Designing a minibinder against a Piscirickettsiaceae thioredoxin domain

The surface our binder covers is made mostly of loops, with some strand and a little helix, and it mixes hydrophobic side chains with polar and charged ones. It belongs to a thioredoxin domain-containing protein from Piscirickettsiaceae. Every structure and binding outcome here is computed, not measured.

Here is the target: MLALSWLWLLPALMSWLNPAYGIRLDKPAPAFTLLSTQGQPHSLSQHEGRFVLLYFGYIHCDEVCHNQVGVMFNLNHQKPDNLPIDFLFVTMDPKRDTAETLRRYFEQFGDNFHALTARSVKATQALANRYHAPFSHEPKASVDNKEDYEVTHPGFLYVIDPQGKLRYLYPNQHLRYDKILQDIARLQSAKG

And here is the starting binder, 63 residues long: QFSFSKEELKKLVRFFVEDIKYDGGTEKSLKQAKKDIRLIFKYADGGNYEEAERLFAEALRRQ

Computed backbone of the complex, before any changes:
């Protein structure tokens, strides 16, 4: 009896001895419907049954600010074929990250990558705030064109499970895709 | 809309510190991070988790 009890406790013990890389969450993911680069409605709920990596970002920049997108790209290339993951990139810069720009940028990422836009910056900010990922557009001090601005944001990456629950948050700029993949695979093995 | 628990917020702060160290944080940036952390937990210990979350988001944006 005690030996059988210990076997059922081993997964919990291993969890404590090998902690998750991300911040564990157990919260409903805020629902949304956005627009794809093809102009079609795209809801979070259509991904039920699959894992989702959700990132608020932008691609219009002069520097290497694409590290998190690279993390998602590498994760997709390294994941097991039996781990169903979709990637949602929500632009925080819908004026400059046009549907065409996003389509070209994500062209070679695969069918499970979805670049999404809201109808306005304000609508994007409202959604980002529900995910605790606030952002702002800051004019560049050396330029008098208000369309030449920078986006400031906390850079949060979320894992949503097949039941639509937030399970992990990765708040930092320097993420390791192999560690994120281990976190997701752990959820699949634990069945939730 | 969801809110972070105190334990979740502690882990967020851990990641924040790890990022500063990974980027080779300066003495000034580490000192600022320590001030930010102290203020964040002042509000969290007082039960104002919304303000603690807002302050953490602001600290992240300064990076």
């Amino acid at each position: 009896m005690l030996a059988l009890s210990w076997l059922w406790l081993l997964p919990a013990l291993m969890s404590w001895l090998n902690p998750a890389y991300g911040i564990r969450l157990d919260k409903p993911a805020p629902a949304f419907t956005l627009l794809s680069t093809q102009g079609q409605p795209h809801s979070l709920s259509q991904h039920e049954g699959r894992f989702v990596l959700l990132y608020f970002g932008y691609i219009h920049c002069d520097e290497v600010c694409h590290n998190q997108v690279g993390v998602m790209f590498n994760l997709n290339h390294q994941k097991p074929d039996n781990l169903p993951i979709d990637f949602l990139f929500v632009t925080m810069d819908p004026k400059r990250d046009t549907a065409e720009t996003l389509r070209r940028y994500f062209e070679q990422f695969g069918d499970n990558f979805h670049a999404l836009t809201a109808r306005s910056v304000k609508a994007t900010q409202a959604l980002a705030n529900r995910y605790h990922a606030p952002f702002s557009h800051e004019p560049k001090a050396s330029v008098d064109n208000k369309e030449d601005y920078e986006v400031t944001h906390p850079g949060f990456l979320y894992v949503i499970d097949p039941q639509g629950k937030l399970r992990y948050l990765y708040p930092n700029q320097h993420l390791r895709y192999d560690k994120i993949l281990q976190d997701i695979a752990r959820l699949q093995s634990a069945k939730g | 809309q969801f809110s972070f628990s105190k334990e979740e917020l502690k882990k967020l702060v851990r990641f924040f510190v790890e990022d500063i160290k990974y980027d080779g944080g300066t003495e000034k940036s580490l000192k600022q991070a320590k001030k930010d952390i102290r203020l964040i937990f002042k509000y969290a210990d007082g039960g104002n988790y919304e303000e603690a979350e807002r302050l953490f988001a602001e600290a992240l944006r300064r990076q």

The binder meets the target through its N-terminal loop and its first and third helices. Each design mutates the running best, initially this starting sequence.

We begin with F4H and F15V, which together impair predicted binding. The binder's F4, in the N-terminal loop, lies against target L25, H132 and L169, while F15, on helix 1, covers target Y21, G22, I23, P171 and N172. A more polar ring and a smaller side chain may weaken that packing, but the new pose is uncertain and we cannot apportion blame.

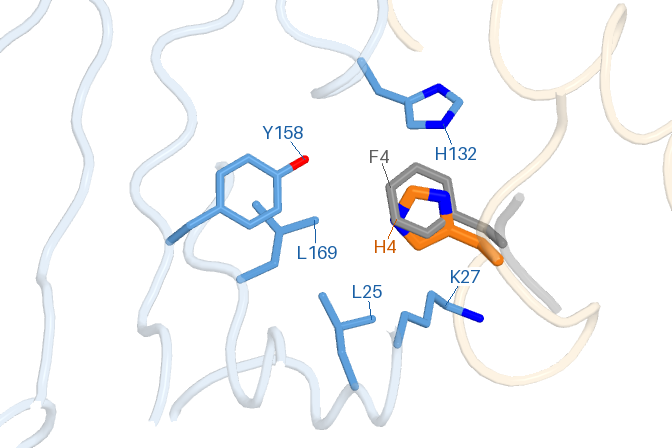
F4H overlaid on the earlier pose near target L25, H132 and L169, with the old side chain gray, the new one orange and target residues blue. These views use one predicted model apiece and draw its polar contacts as dashes; the text goes by what most predictions agree on, which may be fewer bonds.

Next come F2I and F4E, and the predicted consequence is a loss. The binder's F2 rests among target K27, P30, H132, Y158 and L166, with a backbone hydrogen bond to H132. This design removes both of the loop's aromatic rings and puts a charge where F4 met leucines. Either could be costly, though we have no reliable pose to check.

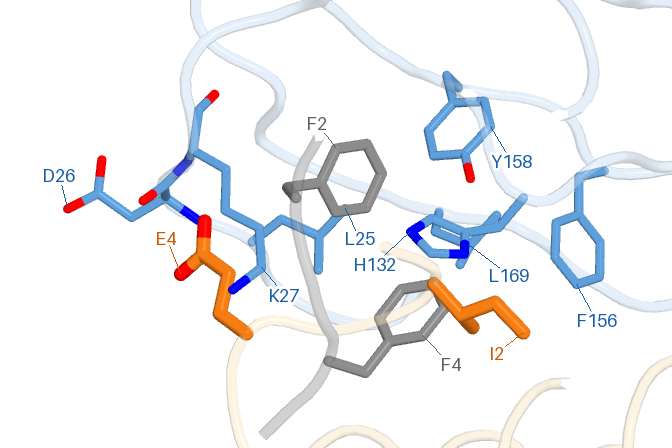
F2I and F4E overlaid on the earlier pose near target L25, K27, H132 and L169.

F15L alone makes an equivalent binder, by prediction. Its placement is unresolved, but the result suggests that the ring over target I23 and P171 is not essential.

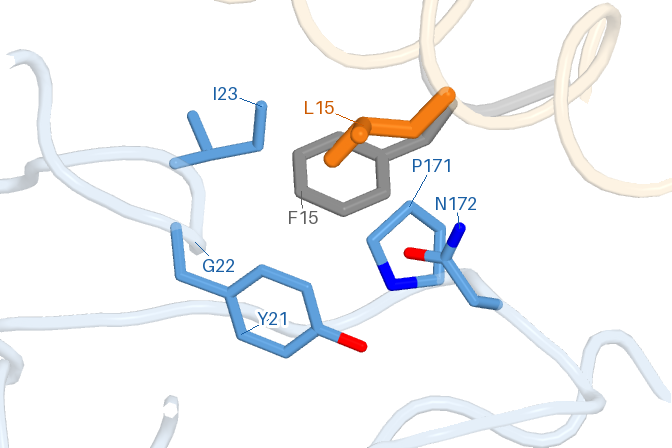
F15L near target Y21, I23, P171 and N172.

With F4I and L60V, computed binding goes down. F4 gives up its ring beside target L25 and L169, and L60, on helix 3, is shortened where it touched target F156. Both replacements are hydrophobic, so shape or size may matter, although the model cannot place this variant securely.

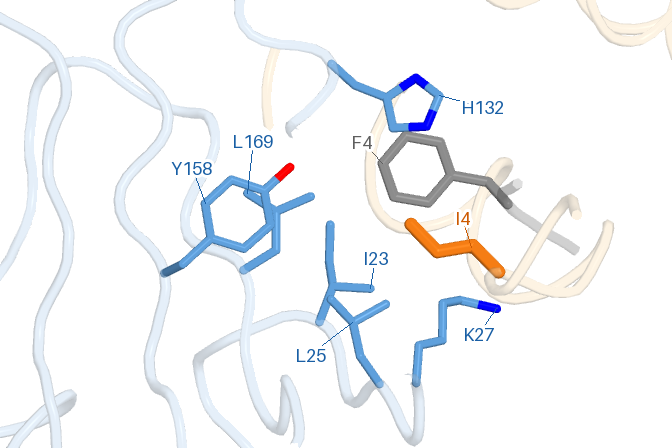
F4I overlaid on the earlier pose near target L25, H132 and L169.

With S3D, predicted binding comes out weaker than for the running best. The binder's S3 hydrogen-bonds to target K27 through the backbone, which aspartate could also do. With no dependable new pose, the contacts leave this loss unexplained.

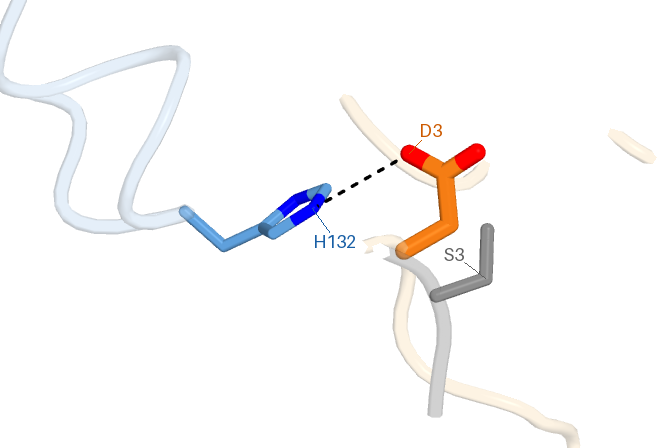
S3D near target H132.

Swapped into the running best, D23S does little to modelled binding. On helix 1, the binder's D23 touches and hydrogen-bonds to target H174, whereas serine makes no lasting contact. That bond seems to be worth little, and we keep aspartate.

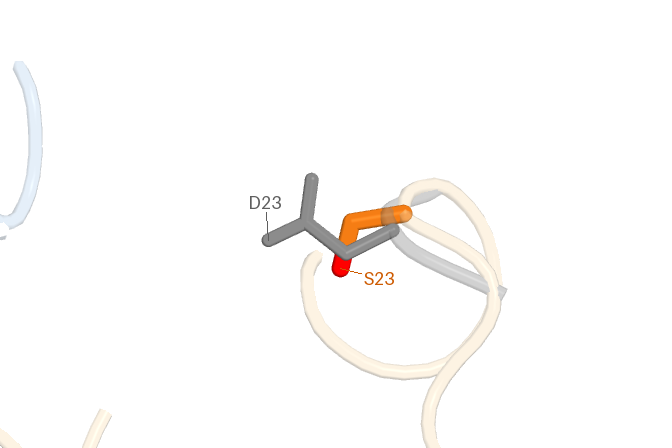
D23S with the old binder overlaid on the new pose and no target residue near enough to draw.

Now take E8H with R61F, where the prediction is a loss. On helix 1, E8 packs against target I23 and L25 and forms a salt bridge with K27; on helix 3, R61 touches target T152. Histidine cannot supply the negative charge for that bridge, a plausible cost, but the pose is uncertain and R61F could equally be responsible.

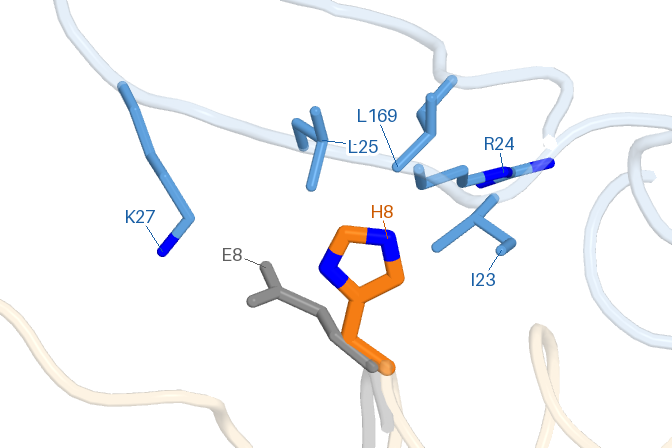
E8H overlaid on the earlier pose near target I23, L25 and K27.

Y22E is expected to bind about as well as the running best. The binder's tyrosine leans on target H174, and glutamate makes no consistent contact. Again, this end of helix 1 appears to contribute little, and the mutation is set aside.

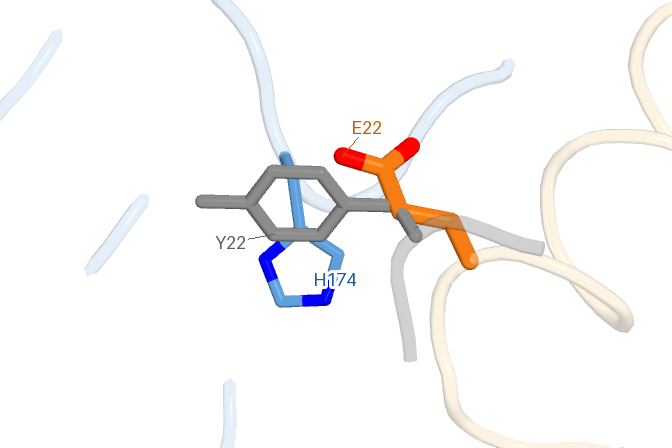
Y22E near target H174.

With F2T, predicted binding falls. We cannot trust the new pose, but this mutation stands alone, so position 2 itself matters. Small, polar threonine probably cannot cover the patch around target P30, Y158 and L166 as phenylalanine does.

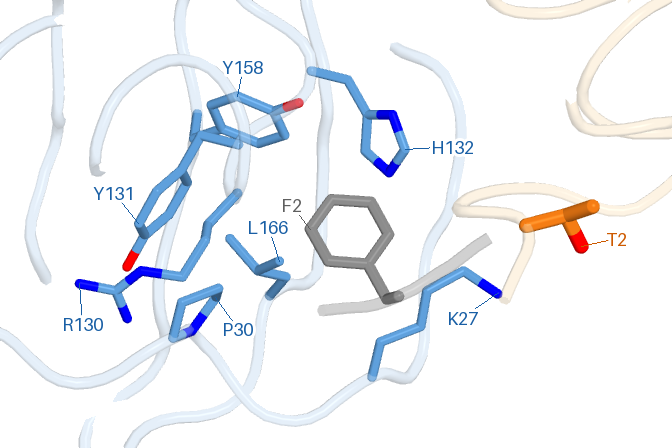
F2T overlaid on the earlier pose near target P30, H132, Y158 and L166.

With K11Q and L60A, computed binding comes out stronger than for the running best. On helix 1, glutamine touches target I23 just as lysine did, without the charge. Alanine at 60 lets go of target F156, and the binder's D19 loses its hydrogen bond to target N172. These contacts do not explain the gain, and neither mutation is tested alone. Both go into the new running best.

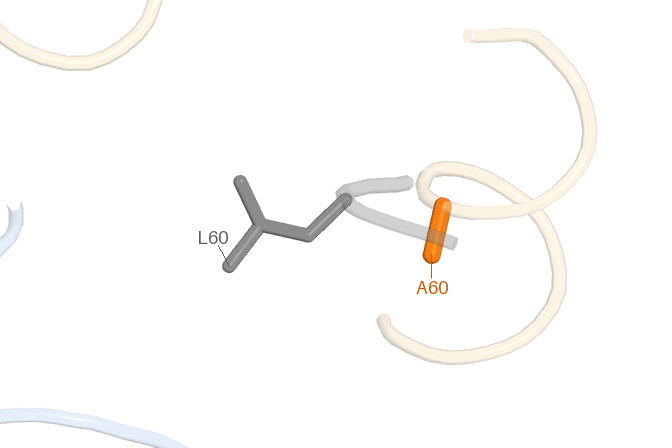
L60A with the old binder overlaid on the new pose and no target residue near enough to draw.

Introduced together, F2Y and E8Q sharply impair predicted binding. Tyrosine adds a hydroxyl to the ring at 2, which in the running best also touches target Y131. Glutamine removes the charge that paired with target K27. Crowding or the lost salt bridge could be responsible, but no clear pose emerges.

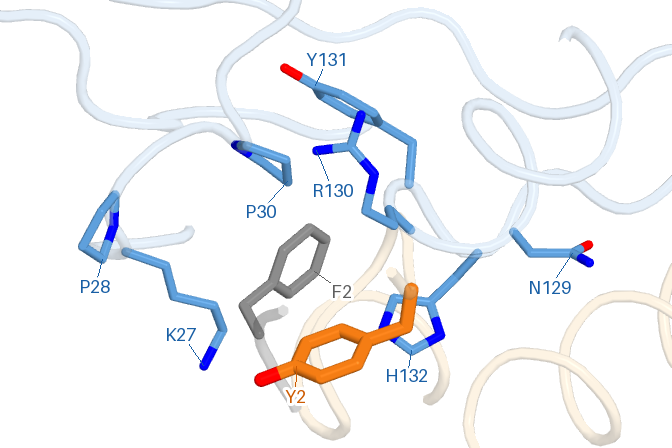
F2Y overlaid on the earlier pose near target K27, P30, Y131 and H132.

We turn to F15Q, and the predicted consequence is a large gain. Glutamine gives up phenylalanine's contact with target I23, stays against P171 and N172, and adds a hydrogen bond to N172. Since leucine made no difference here, that polar pairing is a likelier explanation than simply removing the ring. Elsewhere, binder Q1, A60 and R61 pick up target R130, F156 and S136 respectively, while E8 leaves target I23. This becomes the running best.

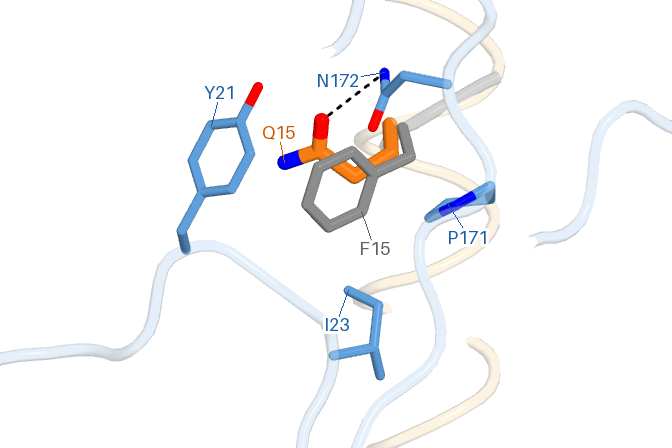
F15Q near target I23, P171 and N172.

K31R gives an equivalent binder in the model. Neither side chain at this helix 2 position holds a contact with the target, and the charge is conserved. Binder Q1 slips off target R130 at no evident cost, and we keep lysine.

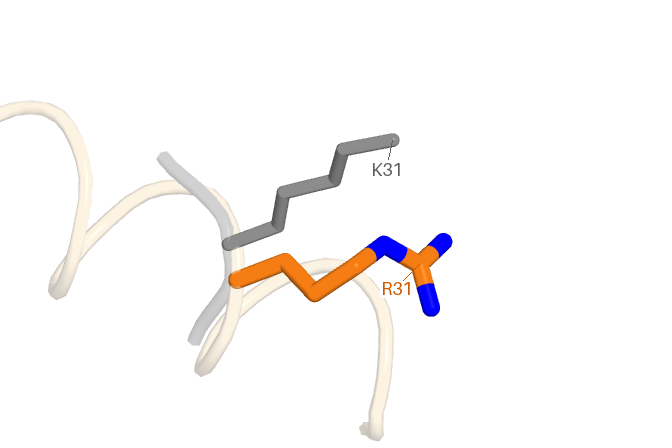
K31R with no target residue near enough to draw.

With Q1S and E53A, predicted binding goes up. At the binder's N-terminus, serine touches target R130 as glutamine did. On helix 3, glutamate lay against target H132, which alanine only grazes. Smaller side chains may ease the fit, but the contacts reveal no clear cause and the credit belongs to the pair. Both are carried forward.

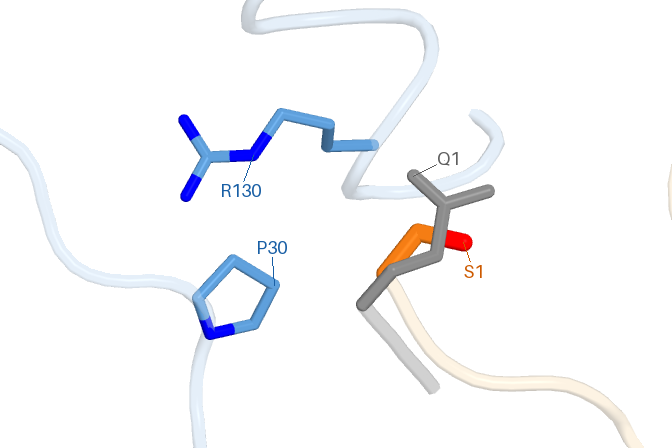
Q1S near target P30 and R130.

With F2L and Q11V, modelled binding comes out far weaker than for the running best. Leucine keeps the backbone hydrogen bond to target H132 and adds one to R130, but no longer packs against P30, H132 or Y158. Valine still touches target I23. Binder A53 moves onto target H132, while S1 loses target R130 and L12 loses target L169. Poorer packing at 2 is the natural suspect, though valine may contribute.

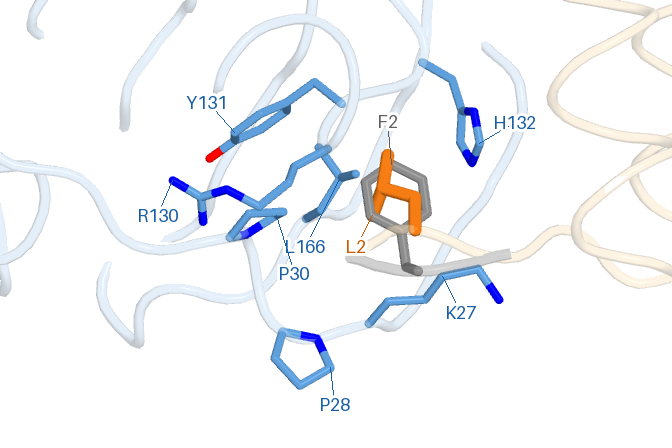
F2L near target K27, P30, Y131 and H132.

On its own, F2M impairs predicted binding. Methionine keeps the backbone hydrogen bond and most of phenylalanine's neighbors, but misses target P30. Again binder A53 gains target H132 and S1 loses target R130. A flexible chain seems an imperfect substitute for the flat ring.

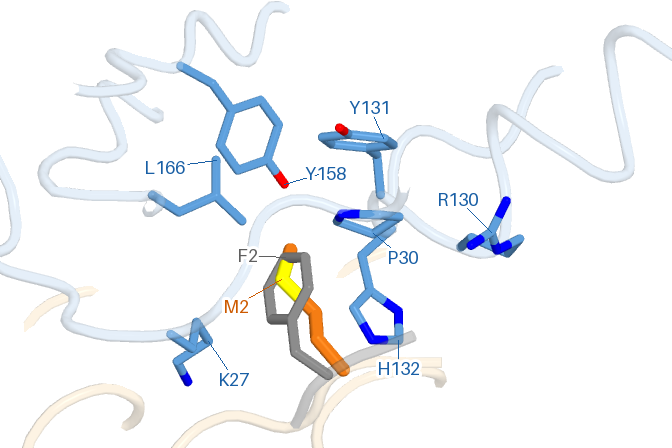
F2M near target P30, Y131, H132 and Y158.

The best design overall therefore carries Q1S, K11Q, F15Q, E53A and L60A. It is predicted to bind far better than the start, with a confidently modelled interface.

Its sequence is: SFSFSKEELKQLVRQFVEDIKYDGGTEKSLKQAKKDIRLIFKYADGGNYEEAARLFAEAARRQ

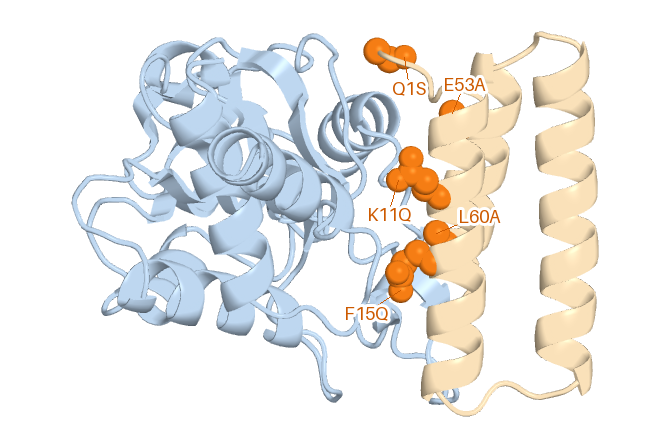
The final complex, with the target pale blue, the binder pale orange and side chains that differ from the start as orange spheres.

So what does this target want? The predictions favor phenylalanine at binder position 2, spread across target P30, Y131, H132, Y158 and L166, followed by S3 and by F4 against target L25 and L169. Along helix 1, they favor a hydrogen-bonding glutamine at 15 for target N172 and an acidic E8 for target K27, although the evidence for F4 and E8 comes only from paired mutations. Hydrophobic L12, never varied, covers target I23, L169 and P171.

On helix 3, the final model accommodates alanines at 53 and 60, puts F56 against target F156, and has R61 forming a salt bridge with target E138 and a hydrogen bond to T152. Binder positions 22, 23 and 31 tolerate the changes tried. What the predictions discourage is replacing either phenylalanine in the N-terminal loop, putting aspartate between them or, more tentatively, removing the charge at 8.